# A minibinder against an MXAN-0049 immunity protein

The target was the Immunity MXAN-0049 protein domain-containing protein from Hyphomicrobiales.

Target sequence: MKLKSGDDWKFTTADGVAHLSALGEDKFILDMNEFGPADGSAMDFTIAAHDVPIVSATLKDALFFVDGLYYYAVAIPEKPSASPHYYAMATDNFIDCFDERKSVFSIFTPDDPVRPDRAGDYHSVIKLIIDPAKAVGHDIFRIKRYPTALIVSERVKITLERGGFTGLDFRLCTE

Starting minibinder sequence: MSEEELLYETRRRLRAVVEKAVARYRRAMARGDVSAANFYIRVAEIDLEEIRREYVKNPDLRFTTNQLFRQQYFYLRSFLQ

The two are predicted to dock like this:
């Protein structure tokens, strides 16, 4: 059972507030950085069709602690024995955390000439801000009504940076 | 132009490509010309990428441009079955 932010556990600390979200739980949009390392080494992270992350095996292993991730091996027919091992990474964790007051966006309308099926979803998001209180305890997730963005916790960001993985770009989205 | 204005322009250009391609796709499918229909989608994919490349040269626009691009690109790909 996930701990609720709020009253149930804030009395477990003698002199402090123990709200996981209230103590600076920053979140970051994770996207690919197409400008790779100067030595030309292969990328550990990229984004494929349908906003699906493609990750190296070592990056996947570094994320062992994240719940709700699914990995599917990527086949490279030309070099099966010598190819880097890559995985498509998916999550089914969609969190209703979009901050409409702080974000700059539009919403799909029912008469959209291109995507009437998306009516009610967030459209062109020029500035993406989420409410960190609504995403407490989530490490890798999508935003309800805006699956385009992949969001990660500060813990994930630090883990990936310490691993020295390439192809990553992070943008703070909680402020 | 401001960063926000450039991003609105990026969105407008991406959407215009998609709207034109979907209209042409639908007319081709209505006349039974599946090959032409798919061709219009594939040309639009190229046009979207050209727009993306123009704007991602500016690091300040890069992150959001890629987000806007993928939203439209994914929609177009769904027509190719």
């Amino acid at each position: 059972m996930k701990l609720k932010s709020g009253d149930d556990w804030k009395f477990t600390t003698a002199d402090g507030v123990a709200h996981l979200s209230a103590l600076g739980e920053d979140k970051f949009i994770l996207d690919m950085n197409e400008f790779g390392p100067a030595d030309g080494s292969a990328m550990d992270f990229t984004i494929a069709a349908h906003d699906v992350p493609i990750v190296s095996a070592t990056l996947k292993d570094a994320l062992f602690f994240v719940d709700g991730l699914y990995y599917y091996a990527v086949a490279i027919p030309e070099k099966p024995s010598a190819s880097p091992h890559y995985y498509a990474m998916a999550t089914d964790n969609f969190i209703d955390c979009f901050d409409e007051r702080k974000s700059v966006f539009s919403i799909f309308t029912p008469d959209d000439p291109v995507r009437p099926d998306r009516a009610g979803d967030y459209h062109s998001v020029i500035k993406l801000i989420i409410d960190p209180a609504k995403a407490v305890g989530h490490d890798i997730f999508r935003i309800k009504r805006y699956p385009t963005a992949l969001i990660v916790s500060e813990r994930v960001k630090i883990t990936l940076e310490r691993g020295g993985f390439t192809g990553l770009d992070f943008r703070l989205c909680t402020e | 132009m401001s960063e926000e204005e450039l991003l609105y322009e990026t969105r407008r250009r991406l959407r215009a490509v998609v709207e034109k391609a979907v209209a042409r796709y639908r007319r081709a499918m209505a006349r039974g010309d599946v090959s032409a229909a798919n061709f219009y989608i594939r040309v639009a994919e190229i046009d979207l990428e050209e727009i993306r490349r123009e704007y991602v040269k500016n690091p300040d626009l890069r992150f959001t441009t890629n987000q806007l691009f993928r939203q439209q690109y994914f929609y177009l790909r769904s027509f190719l079955q």

Every complex described here was modelled, and every binding outcome is a prediction drawn from those models rather than a measurement.

## Contacts from the three helices

The first round made R52→Y in binder helix 2, where the arginine formed a salt bridge with target E34. All told, the variant was predicted to bind more weakly, and the starting sequence remained the working design. The variant could not be placed reliably on the target. Losing the charge pair was the likely cost, since tyrosine offers a carboxylate no positive charge.

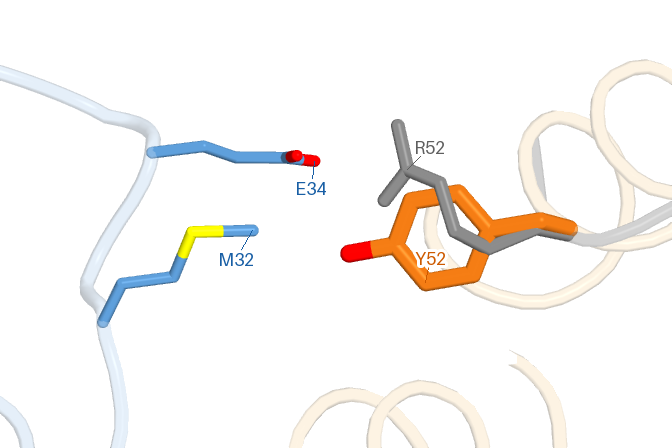
R52→Y overlaid on the earlier design's pose, with the old side chain in gray, the new one in orange and target M32 and E34 in blue. Only one of the repeated predictions is pictured each time, with dashes for its possible hydrogen bonds; some don't hold up in repeat predictions, and the text doesn't count them.

Round 2 made Q67→M in helix 3, where the glutamine rested against target T148. The mutation was expected to leave the binder better able to bind, and it was carried forward. Methionine kept T148 and also reached target I29 and A149, so a flexible, nonpolar chain probably suited this patch better than an amide.

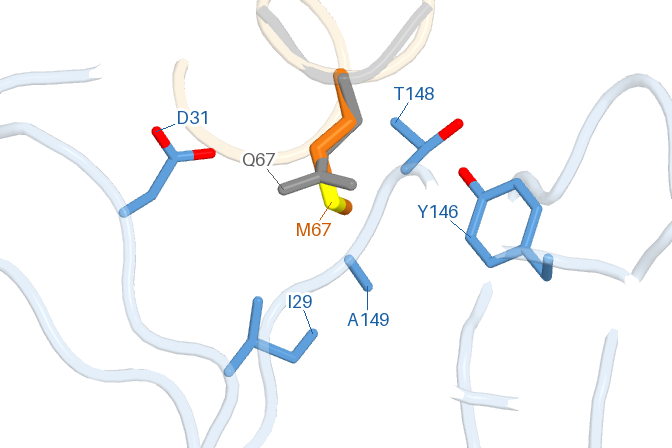
Q67→M with target I29, D31, Y146, T148 and A149.

Round 3 tried V22→I in helix 1, at a valine that only grazed target V114. Bearing this substitution, the binder had about the same predicted strength, and valine stayed. Isoleucine brushed target P113 as well as V114, apparently too lightly for the extra carbon to matter.

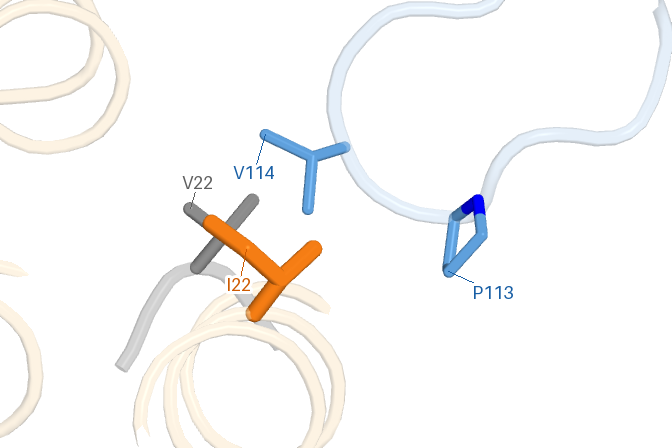
V22→I beside target P113 and V114.

Round 4 made R70→Q in helix 3. The arginine formed salt bridges with target D31 and D51 and lay against I47. Owing to the mutation, the modelled complex weakened sharply, so arginine was retained. No dependable pose emerged, but glutamine is shorter and neutral, and may have been unable to replace either the charge pairs or the packing.

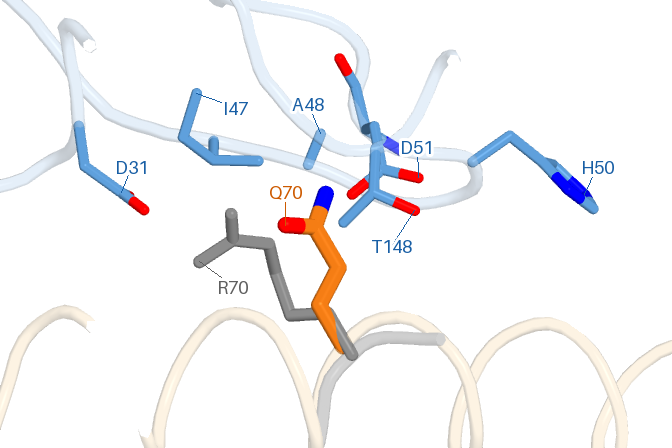
R70→Q overlaid on the earlier design's pose, with target residues including D31, I47 and D51.

## Around target H123, S124 and I126

Round 5 reversed a charge in helix 1 with R15→E. The arginine paired with target D112 and both touched and hydrogen-bonded to H123. Following the mutation, the binder was predicted to bind about as strongly as before, and the working design stood. Glutamate gave up those contacts for a hydrogen bond to target S124, suggesting that the salt bridge was dispensable or its loss was offset.

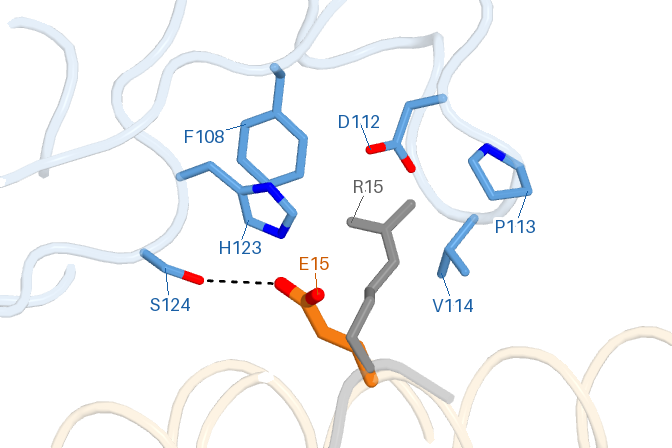
R15→E with target residues including D112, H123 and S124.

Round 6 made Q71→L in helix 3, where the glutamine lay against target H123 and hydrogen-bonded to its backbone. The computed verdict was that this made the binder bind far worse, and it was dropped. There was no trustworthy pose to inspect. Leucine is similar in size but its side chain cannot hydrogen-bond, so it may have left the target backbone without a partner.

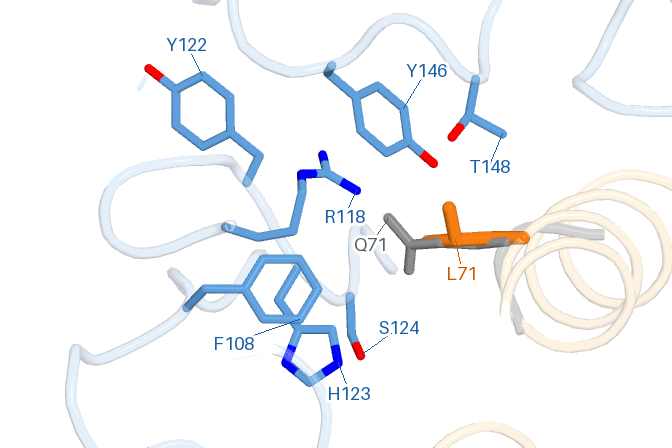
Q71→L overlaid on the earlier design's pose, with target residues including R118, Y122 and H123.

Round 7 combined R15→P and R70→K, replacing the arginine that engaged target D112 and H123 and the one that engaged D31, D51 and I47. All told, the pair was predicted to bind much more weakly, and neither was kept. The binder's placement was again uncertain. Proline could have disrupted helix 1, and lysine lacks arginine's reach and broad, flat tip, but the two effects could not be separated.

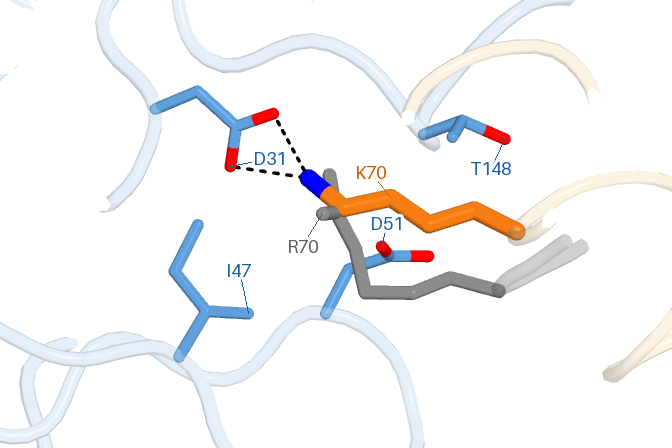
R70→K with target D31, I47, D51 and T148.

Round 8 made R11→D in helix 1, where the arginine leaned on target S124 and hydrogen-bonded to it. The mutation was expected to leave the binder far better able to bind, and it entered the working design. Aspartate still hydrogen-bonded to S124, and binder L68 gained contact with target I126. Meanwhile binder R15 lost its bonds to target D112 and H123, and binder V18 lost target V114. A short side chain may have let the helices settle more comfortably, though the contacts hardly explain so large a gain.

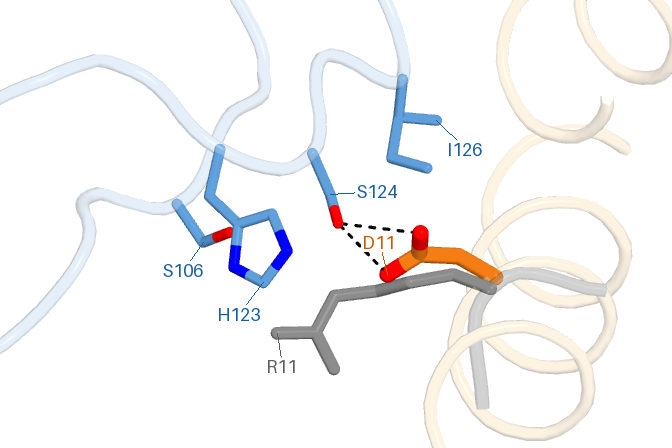
R11→D with target S106, H123, S124 and I126.

Round 9 paired Y8→F in helix 1 with V43→T in helix 2. The tyrosine sat on target V104 and I126, while the valine had no consistent target contact. Bearing both substitutions, the binder was predicted to bind more strongly, and both were carried forward. Phenylalanine kept the same partners, and threonine found no lasting one. Shedding a hydroxyl beside two aliphatic residues is a plausible benefit, but neither mutation was tested alone.

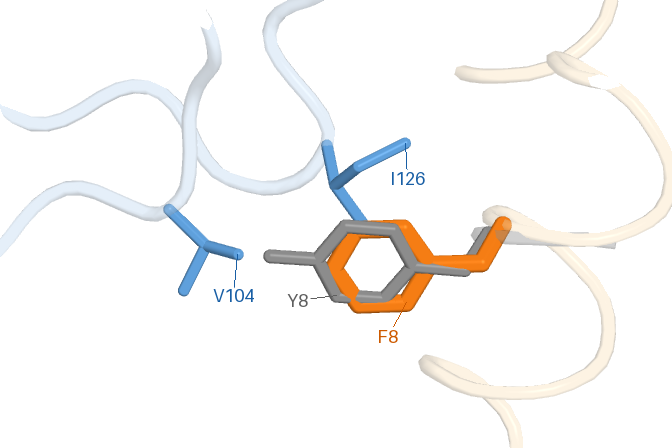
Y8→F beside target V104 and I126.

Round 10 combined D11→Y and Q71→V. The aspartate hydrogen-bonded to target S124, and the glutamine to target T148 and the backbone of H123. Owing to these mutations, the modelled complex weakened greatly, and both were set aside. Tyrosine lay against H123 and S124 and hydrogen-bonded to H123, while valine simply touched T148. The result fit a need for a polar side chain at binder position 71, as leucine had suggested, although bulk at position 11 could also have hurt.

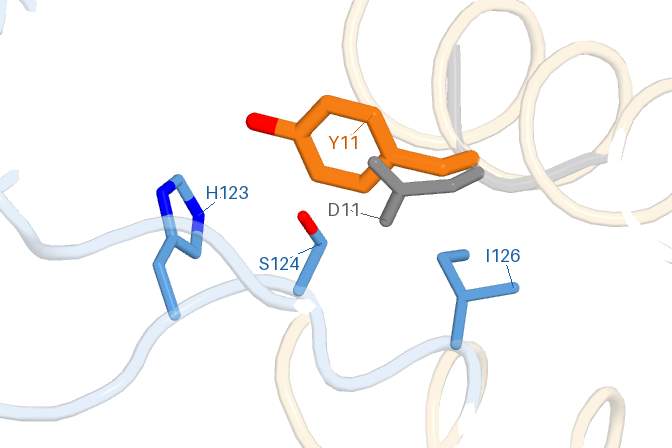
D11→Y with target H123, S124 and I126.

Round 11 tried L7→F in helix 1, where the leucine contacted target I126. Following the mutation, the binder was predicted to bind more weakly, so leucine stayed. The ring met the same I126 and found no further partner, while elsewhere binder Q71 gained packing against target H123 and binder F74 lost target I47. The larger, stiffer side chain perhaps shifted the fit, but these contacts gave no clear cause.

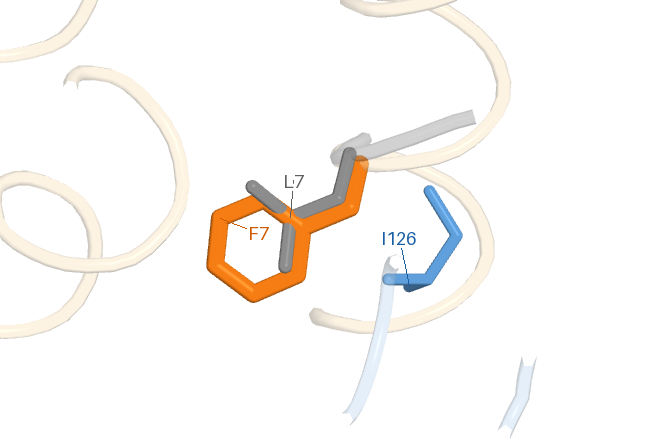
L7→F beside target I126.

## The target's V114 loop

Round 12 made Y75→Q in helix 3. The tyrosine lay across target V114 and R115 and hydrogen-bonded to the V114 backbone. By the prediction, this mutation made the binder bind better, and it joined the working design. Glutamine lost that hydrogen bond but kept both neighbours and added target F108. Binder V22 also came against V114, and binder N66 and Q72 gained hydrogen bonds to target E34 and H123, respectively. A slimmer side chain may have let the loop sit more snugly.

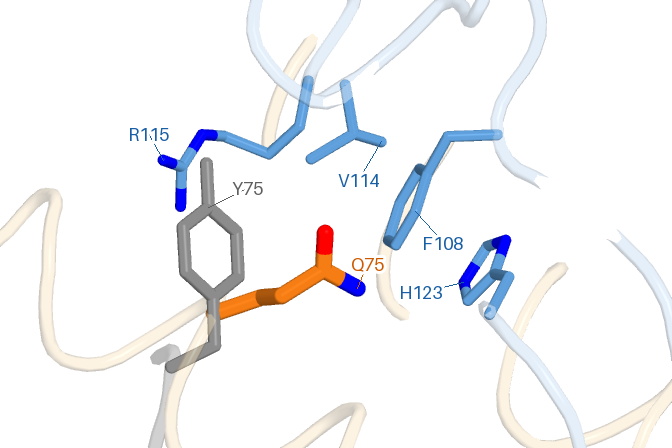
Y75→Q with target F108, V114, R115 and H123.

Round 13 made V18→K in helix 1, at a valine resting on target V114. All told, predicted binding was essentially no different, and valine was retained. Lysine still contacted V114, presumably through its methylene groups, which can stand in for a small hydrophobic side chain while the charge points toward solvent.

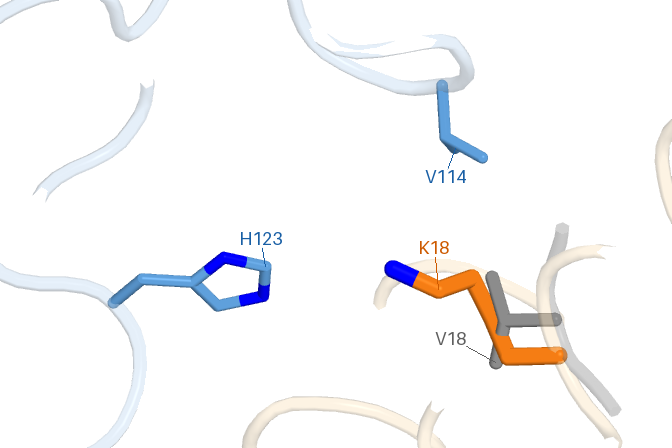
V18→K beside target V114 and H123.

## The target's strands and flanking loops

Round 14 made F63→V in helix 3, where the ring covered target I29, D31, D169, F170 and R171. The mutation was expected to leave the binder better able to bind, and it was adopted. Valine kept all those partners except F170. Binder E3 gained a salt bridge with R171, and binder D11 and V56 met target I126 and F35, respectively, although binder T64, N66 and Q71 each lost a hydrogen bond. This partly charged surface may have accommodated a compact side chain more easily than a ring.

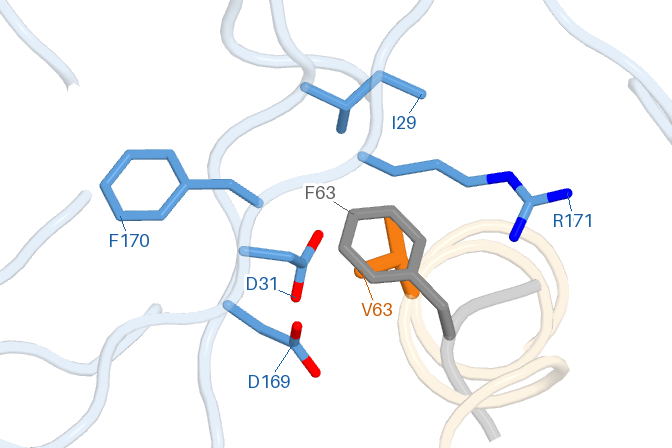
F63→V with target I29, D31, D169, F170 and R171.

Round 15 tried F74→I in helix 3, where the ring leaned on target H50. Bearing this substitution, the binder showed roughly unchanged computed strength, and phenylalanine stayed. Isoleucine only skimmed target D51, and binder R70 lost its bonds to D51 and the T148 backbone. Binder E49 and R52 picked up H50, which may have compensated.

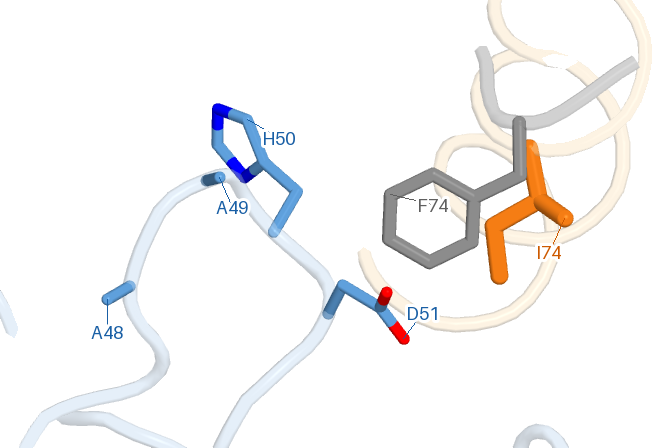
F74→I with target A48, A49, H50 and D51.

Round 16 combined F8→M in helix 1 with D60→Y in helix 3. The phenylalanine touched target V104 and I126, and the aspartate hydrogen-bonded through its backbone to target R171. With both mutations, the modelled complex held about as well as before, and neither was taken up. Methionine kept I126 but lost V104. Tyrosine preserved the bond to R171, understandably for a contact made by the main chain.

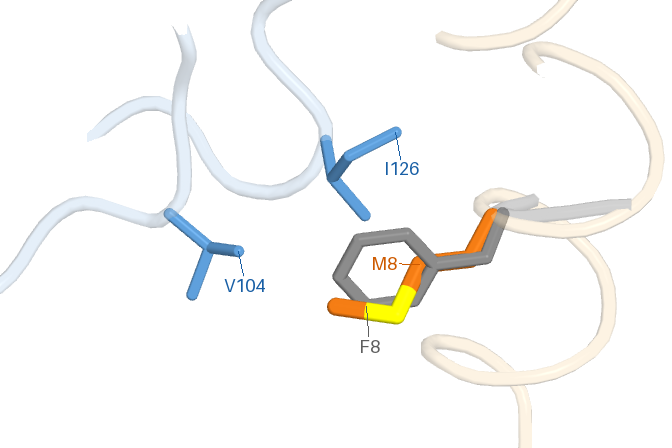
F8→M beside target V104 and I126.

Round 17 returned to the ring against target H50 with F74→S. Following the mutation, the binder was predicted to bind about as strongly as before, and the working design was unchanged. Serine scarcely reached H50. Together with the isoleucine result, this suggested that the ring contributed little.

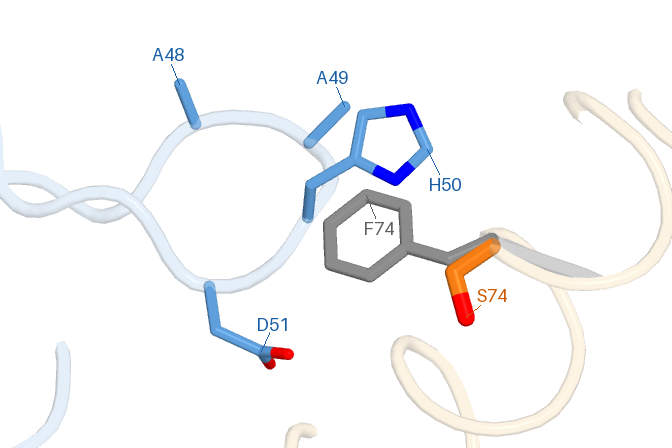
F74→S with target A48, A49, H50 and D51.

Round 18 made R70→Y. The arginine bridged target D31 and D51, lay against I47 and hydrogen-bonded to the T148 backbone. The computed verdict was that the binder bound much the same, and arginine remained. Tyrosine hydrogen-bonded to D31 and settled against D31, H50 and T148, while binder N66, M67 and Q71 gained contacts nearby. Positive charge was therefore apparently not essential. A long, broad side chain with a polar tip may have supplied what glutamine could not.

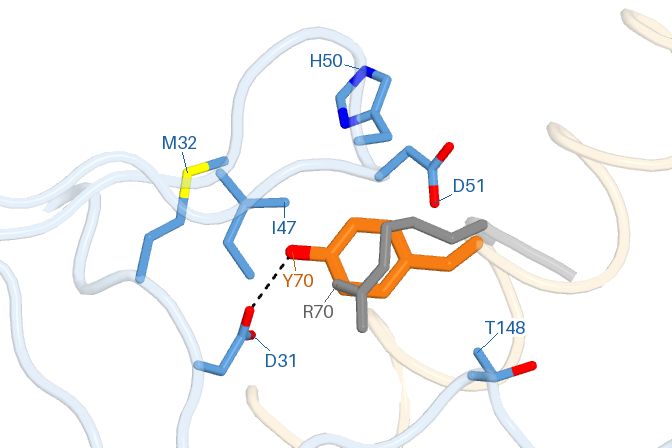
R70→Y with target residues including D31, H50, D51 and T148.

## The interface as a whole

The best design overall came from round 14. It carried Y8→F, R11→D, V43→T, F63→V, Q67→M and Y75→Q, and was predicted to bind far better than the start.

Final sequence: MSEEELLFETDRRLRAVVEKAVARYRRAMARGDVSAANFYIRTAEIDLEEIRREYVKNPDLRVTTNMLFRQQYFQLRSFLQ

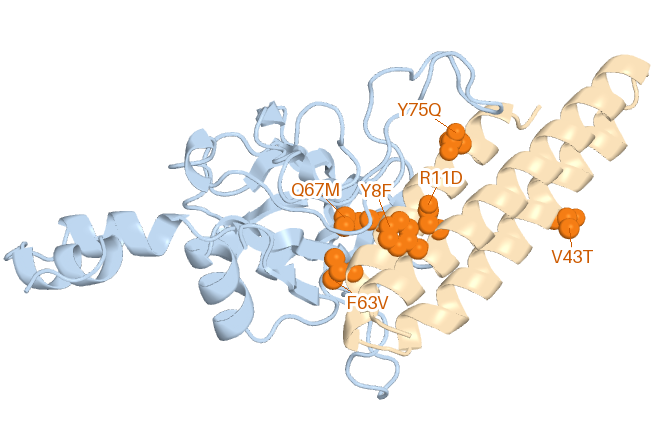
The whole final complex, with the target in pale blue, the binder in pale orange and the side chains that differ from the start as orange spheres.

The predictions favor an interface carried by binder helices 1 and 3, with nonpolar side chains of modest size on the target's hydrophobic patches: V63 and M67 against target I29, and L7 against target I126. Phenylalanine also fits at binder position 8, though it was never tested alone. Smaller polar residues are favored at two binder positions, aspartate at 11 beside target S124 and glutamine at 75 beside the V114 loop.

They also favor keeping the binder's hydrogen-bonding glutamine at 71, arginine at 52 opposite target E34, and a long side chain at 70, either arginine or tyrosine, that can engage target D31. Binder positions 18, 22 and 74 tolerated the replacements tried, as 15 did glutamate. The choices to avoid are aliphatic residues at 71, glutamine at 70, and the aromatic rings seen at 7, 52, 63 and 75. Proline at 15, lysine at 70 and tyrosine at 11 remain suspect, but each appeared only alongside another mutation.